User: This site on a Gammaproteobacteria acetyltransferase mixes nonpolar side chains and exposed backbone with charged groups. How can a helical minibinder cover the greasy parts while satisfying the polar ones?

Target sequence: MVRAVEIKEALVTYQAIHHPMEKMFTVVLDQGHEAKVTYSQQGMVLHLDYSEVPEALRGKGYGGTMMEAVLHAIEQEGFKVVPECSYIKHYMDTHKDWAHLRAS

Starting binder: DSREALRELKEAVLEQLEALDPKEPSKEKLDALHQTIARFAGANPSLRTARVMQVILSIFAMIDKVAKEGGDIRPEIEEIRRQLRAL

Predicted structure:
């Protein structure tokens, strides 16, 4: 019982931290590197306008890691999303599990 | 129960507002307050009445002010408390 929960939490190692004052989410990756997603806010809708994976970690799948962590945090906090960054728009278009977060 | 959810929001927000230093409000406490109201609004779409949304948007605006200018947010705190009493 505890081991199954611990394994699941270990597999979800990358968690987004929400910084409402800075209008961003950060995801601590490996070796102290950090991804970020910035937004502008209209009520309960976040317009995701920029995302960045550090250059040292590009091409290794960390873009998906960043998106899964950030979208999970957004869902838990009750926001909806307008993807304005092209990478985020493409990600959500190709990952239908997140379609319910679109504000339209 | 809708009344219980609203009562719980009022209690949590009032407690969190009381804990703020109006002249130097803590980022951590403002982040927690933001999360409290965001989660309430997300979980309770049927409770997004004009009065409830006024409180929520006032809190978002207060946090934005701190991000731009810092404190003093005493006037904003007092206005939000007044709005909460009207719920």
């Amino acid at each position: 019982m505890v081991r199954a929960v611990e394994i699941k939490e270990a597999l979800v190692t990358y968690q987004a931290i929400h910084h409402p004052m800075e209008k961003m989410f950060t995801v601590v990756l490996d070796q102290g590197h950090e991804a970020k997603v910035t937004y502008s806010q209209q009520g309960m809708v976040l317009h995701l306008d920029y995302s960045e994976v550090p250059e040292a970690l590009r091409g290794k799948g960390y873009g998906g890691t960043m998106m899964e962590a950030v979208l999970h945090a957004i869902e838990q906090e009750g926001f909806k999303v307008v993807p304005e960054c092209s990478y985020i728009k493409h990600y959500m278009d190709t990952h239908k599990d997140w379609a319910h977060l679109r504000a339209s | 129960d809708s009344r219980e959810a609203l009562r719980e929001l009022k209690e949590a927000v009032l407690e969190q507002l009381e804990a703020l230093d109006p002249k130097e409000p803590s980022k951590e406490k403002l982040d927690a307050l933001h999360q409290t109201i965001a989660r309430f609004a997300g979980a309770n779409p049927s409770l997004r009445t004009a009065r409830v949304m006024q409180v929520i948007l006032s809190i978002f605006a207060m946090i934005d002010k701190v991000a731009k200018e810092g404190g003093d947010i005493r006037p904003e705190i007092e206005e939000i408390r007044r709005q909460l009493r009207a719920l």

Model: It starts with two helices against the site. On helix 2, binder H34 meets target P20 and F79, while K27 forms a salt bridge with target E22. On helix 3, binder F60 covers target G43, M44 and F79, V66 and A67 touch target M21, and D64 pairs with target K23. All structures and binding outcomes here are predictions, with no measured affinities behind them.

User: What does G42H do on helix 2?

Model: G42H is predicted to impair binding. Glycine only grazes target G78, whereas histidine reaches Q76, E77 and G78 and hydrogen-bonds to the E75 backbone. The added contacts don't explain the loss, though the ring may be awkward to accommodate.

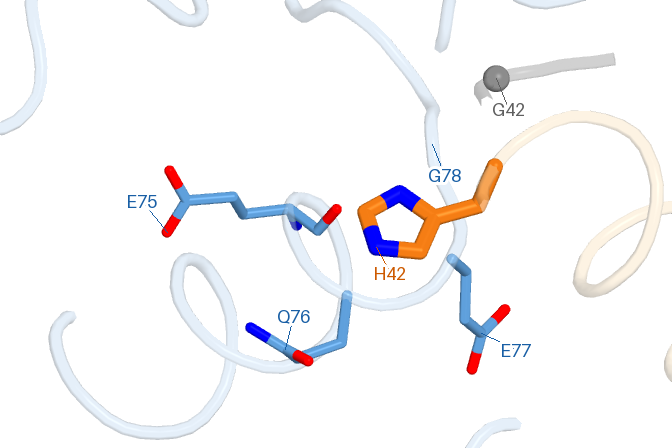
G42H beside target E75, Q76, E77 and G78, with the old side chain gray, the new one orange and target residues blue. Throughout, dashed lines are the polar contacts of just the one model drawn; the text follows the consensus of the predictions, so the two can differ.

User: And F60I on helix 3?

Model: F60I is predicted to impair binding severely. Phenylalanine spans target G43, M44 and F79, but the isoleucine variant has no reliable pose. A shorter, branched side chain probably cannot replace that broad ring.

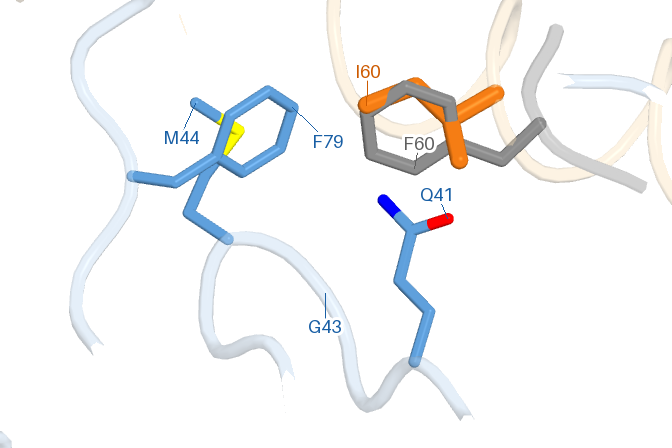
F60I with target Q41, G43, M44 and F79.

User: What about V66I?

Model: The prediction for V66I is sharply impaired binding. Valine rests against target M21, and with isoleucine the binder cannot be placed with confidence. There may be no room for the extra carbon.

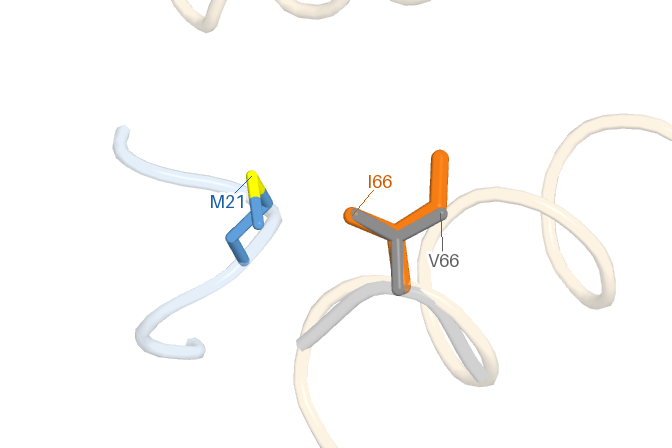
V66I next to target M21.

User: How does F60L fare?

Model: F60L is also predicted to impair binding greatly, leaving no dependable pose. Leucine branches differently from isoleucine, so their shared loss suggests that the patch around target M44 and F79 needs the ring's size or flatness.

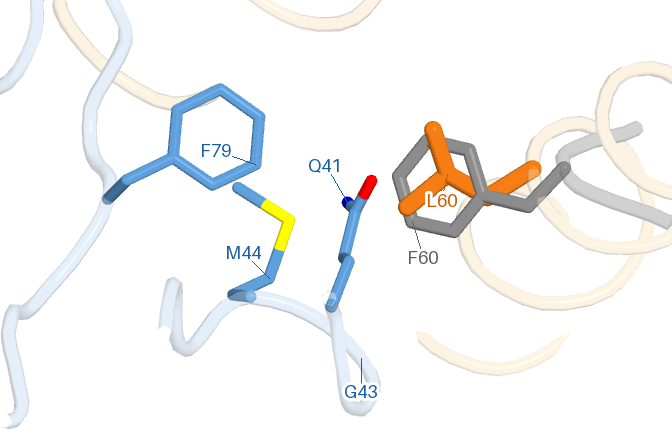
F60L with target Q41, G43, M44 and F79.

User: What happens with D31F on helix 2?

Model: D31F is predicted to impair binding. Aspartate lies against target P20, and phenylalanine keeps that contact while adding H18. A large nonpolar ring may suit this spot poorly, but the contacts alone give no clear cause.

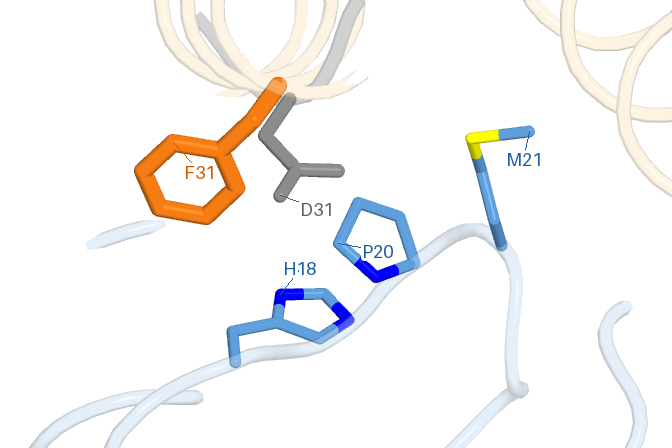
D31F near target H18, P20 and M21.

User: And I63V on helix 3?

Model: I63V is predicted to improve binding. Isoleucine only brushes target M21, while the smaller valine settles against it. Removing a carbon plausibly lets the nonpolar surfaces fit more closely. This variant becomes the parent sequence.

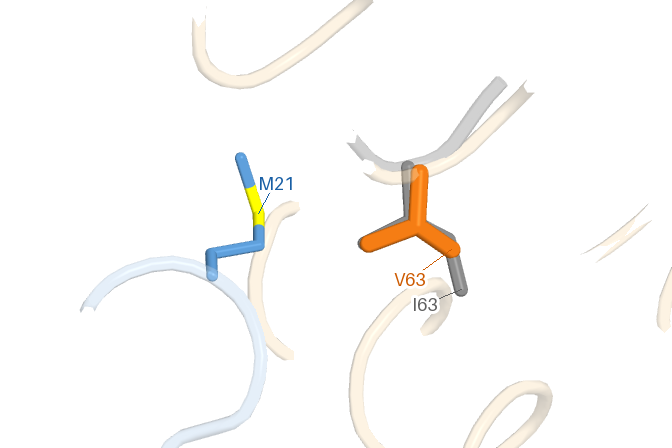
I63V beside target M21.

User: What does the neighboring mutation D64E do?

Model: Binding is predicted to be impaired by D64E. Both acids form a salt bridge with target K23, so the contacts don't account for the difference. The longer, more flexible glutamate may cost more to hold in place.

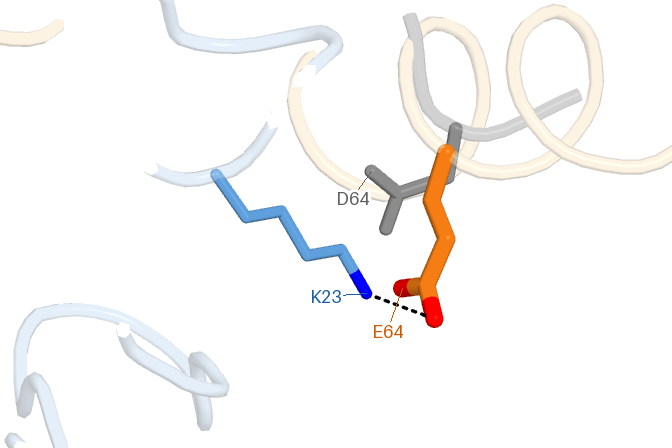
D64E with target K23.

User: How about G42N?

Model: G42N is predicted to leave binding about the same. Where glycine skims target G78, asparagine touches E77 and G78 and hydrogen-bonds to the E75 and Q76 backbone. Those bonds may only repay the cost of displacing water. The parent sequence keeps glycine.

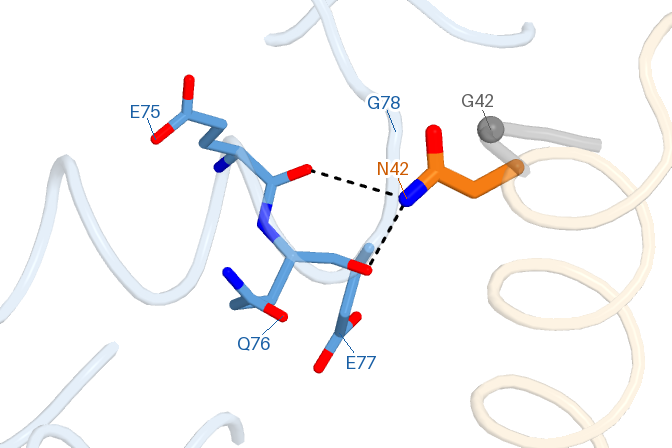
G42N beside target E75, Q76, E77 and G78.

User: What does F60L do now that V63 is present?

Model: Again, F60L is predicted to impair binding severely. The ring's contacts with target G43, M44 and F79 give way to an uncertain pose, so V63 does not compensate.

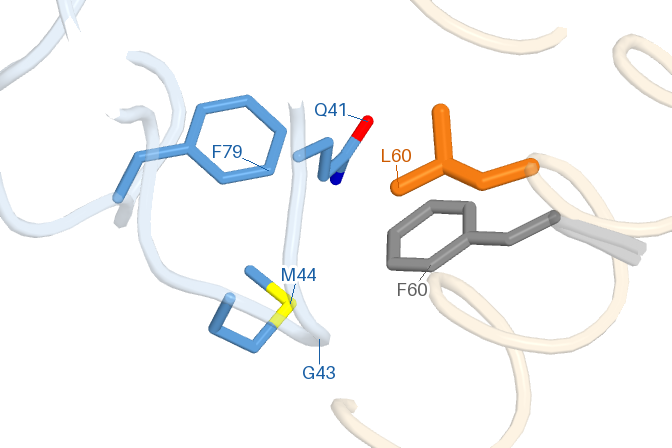
F60L among target Q41, G43, M44 and F79.

User: And L30F on helix 2?

Model: L30F is predicted to impair binding substantially. Leucine sits against target M21, but phenylalanine hardly reaches it despite being larger. The rigid ring probably cannot follow leucine's shape around the methionine.

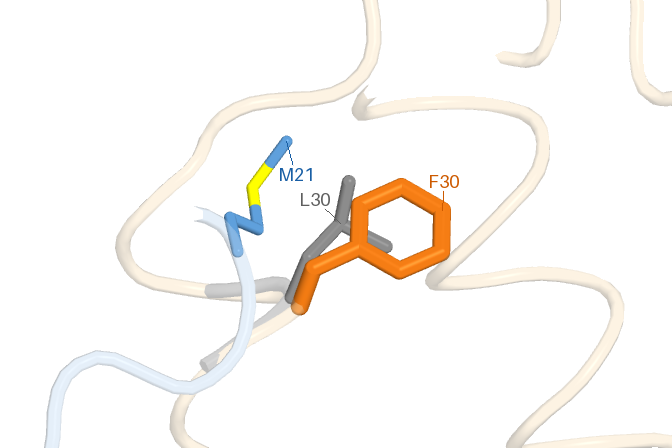
L30F next to target M21.

User: What about A38Y?

Model: For A38Y, the models predict greatly impaired binding. Alanine fits against target F79, and tyrosine yields no trustworthy pose. The helix likely passes too close to the target here to admit a ring.

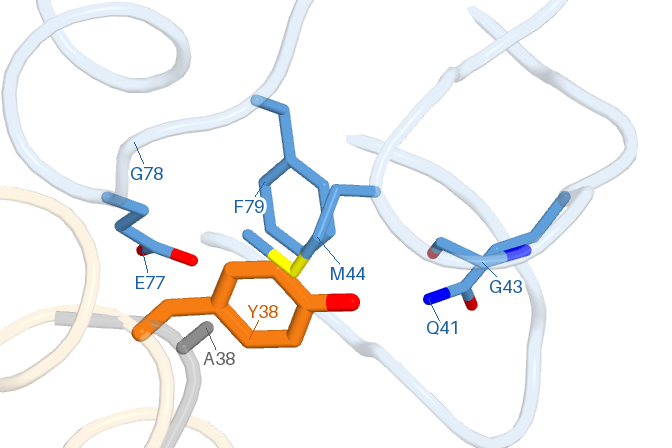
A38Y laid onto the earlier design's pose, with target Q41, G43, M44, E77, G78 and F79.

User: How does H34W turn out?

Model: H34W is predicted to impair binding strongly. Tryptophan keeps histidine's contacts with target P20 and F79 and adds H18, but the binder shifts. Binder R48 gains hydrogen bonds to the target E75 and Q76 backbone, while binder D31, A38 and F60 lose contact with target P20, F79 and G43, respectively. The double ring seems to dislodge the surrounding interface.

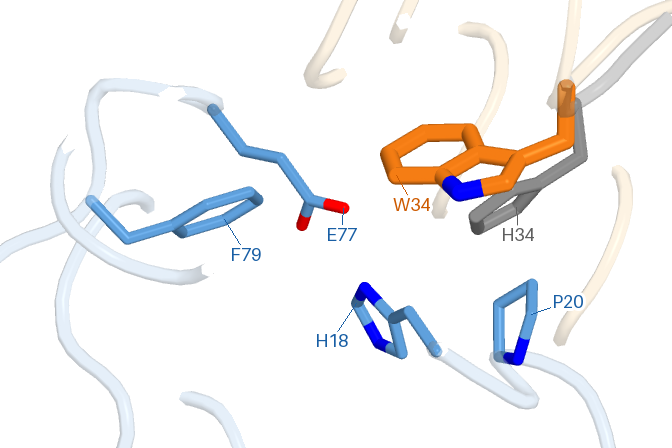
H34W with target H18, P20, E77 and F79, the old binder laid onto the new pose.

User: And R39Y?

Model: R39Y is predicted to impair binding heavily. Both side chains make only glancing contact with target Q76 and E77, which leaves the result unexplained. Losing a positive charge near that glutamate is one possibility.

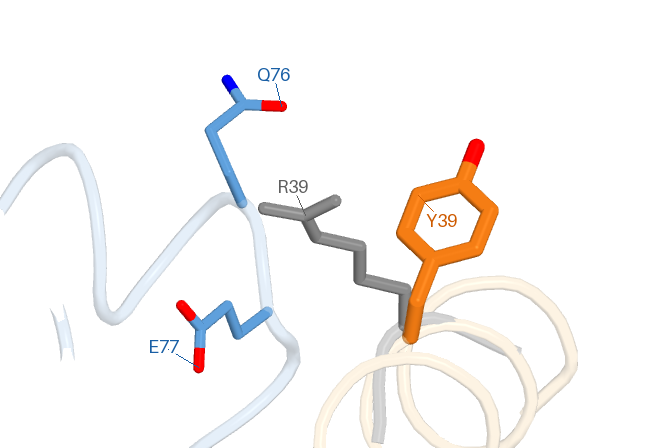
R39Y near target Q76 and E77.

User: What does Q35I do on the same helix?

Model: Q35I is predicted to improve binding greatly. Glutamine just grazes target E77, whereas isoleucine lies against H18 and P20. Elsewhere, binder L57 gains contact with target G43, and binder H34 loses target F79. Covering the histidine and proline rings with a nonpolar side chain probably drives the gain. I35 joins V63 in the parent sequence.

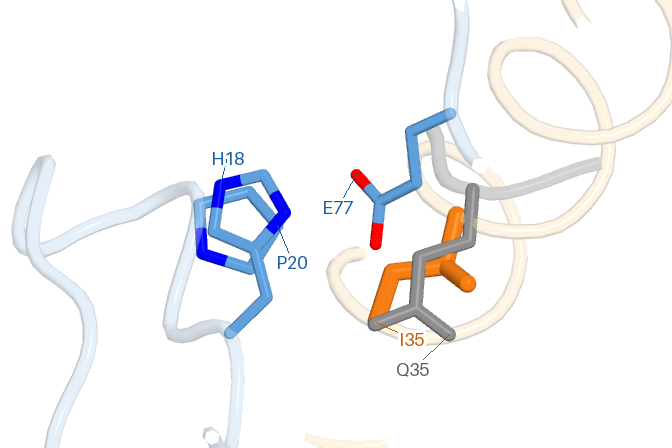
Q35I with target H18, P20 and E77.

User: What about H34Y next to it?

Model: H34Y is predicted to improve binding. In this parent sequence, histidine contacts target P20. Tyrosine also reaches H18, Q41 and F79, and hydrogen-bonds to Q41. Its single ring and polar tip appear to suit a space where tryptophan shifted the binder, though that variant lacked I35. Y34 is carried forward.

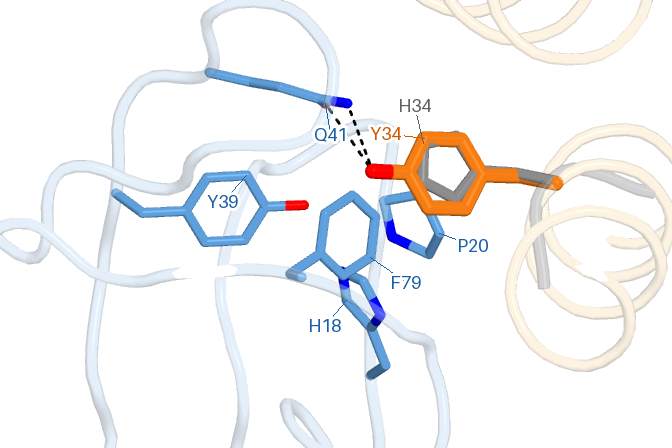
H34Y among target H18, P20, Y39, Q41 and F79.

User: And D31G?

Model: D31G is predicted to make little difference to binding. Aspartate here touches target P20 and hydrogen-bonds to the M21 backbone, but sits near the like-charged E22. Glycine drops both the bond and the repulsion, which may cancel, and only skims P20. Binder I35 gains contact with target H18, while binder K27 and V63 lose their packing against target E22 and M21, respectively. D31 stays.

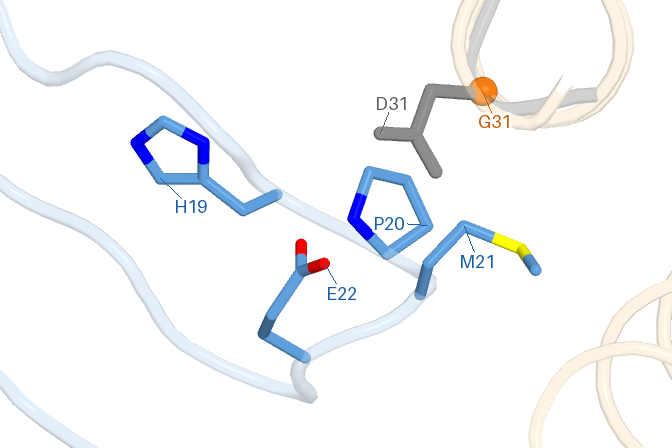
D31G beside target H19, P20, M21 and E22.

User: Which design comes out best overall?

Model: The one combining I63V, Q35I and H34Y. It is predicted to bind far better than the starting design, with a confidently modelled interface.

Final binder: DSREALRELKEAVLEQLEALDPKEPSKEKLDALYITIARFAGANPSLRTARVMQVILSIFAMVDKVAKEGGDIRPEIEEIRRQLRAL

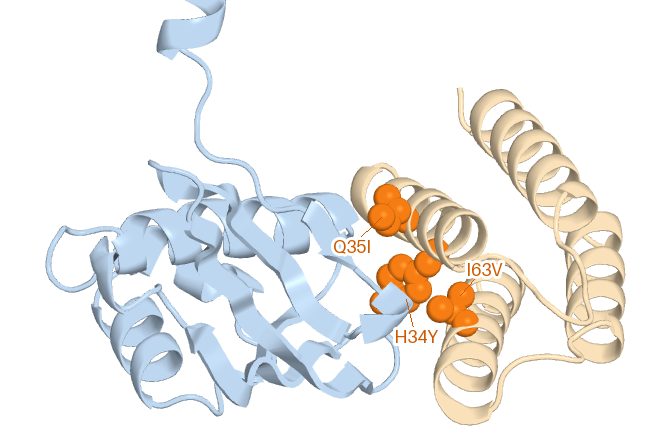
The final complex, with the target pale blue, the binder pale orange and side chains that differ from the start as orange spheres.

User: So what does this target want from a binder?

Model: The predictions favor closely fitted nonpolar contacts with polar partners at their edges. Target M21 is best surrounded by modest side chains, namely binder L30, V63, V66 and A67. Target M44 and F79 call for aromatic F60, with small A38 beside F79. Around target P20, the preference is for nonpolar I35 and for Y34, whose ring also covers F79 while its hydroxyl can bond to target Q41. Binder K27 and D64 supply opposite charges to target E22 and K23, and R39 is worth keeping despite its light contact.

The predictions argue against extra bulk at binder positions 30, 38, 63 and 66, phenylalanine at 31, tryptophan at 34, a longer acid at 64, and leucine or isoleucine at 60. Added backbone hydrogen bonds from position 42 bring no predicted gain, so fit appears to matter more than simply touching more of the target.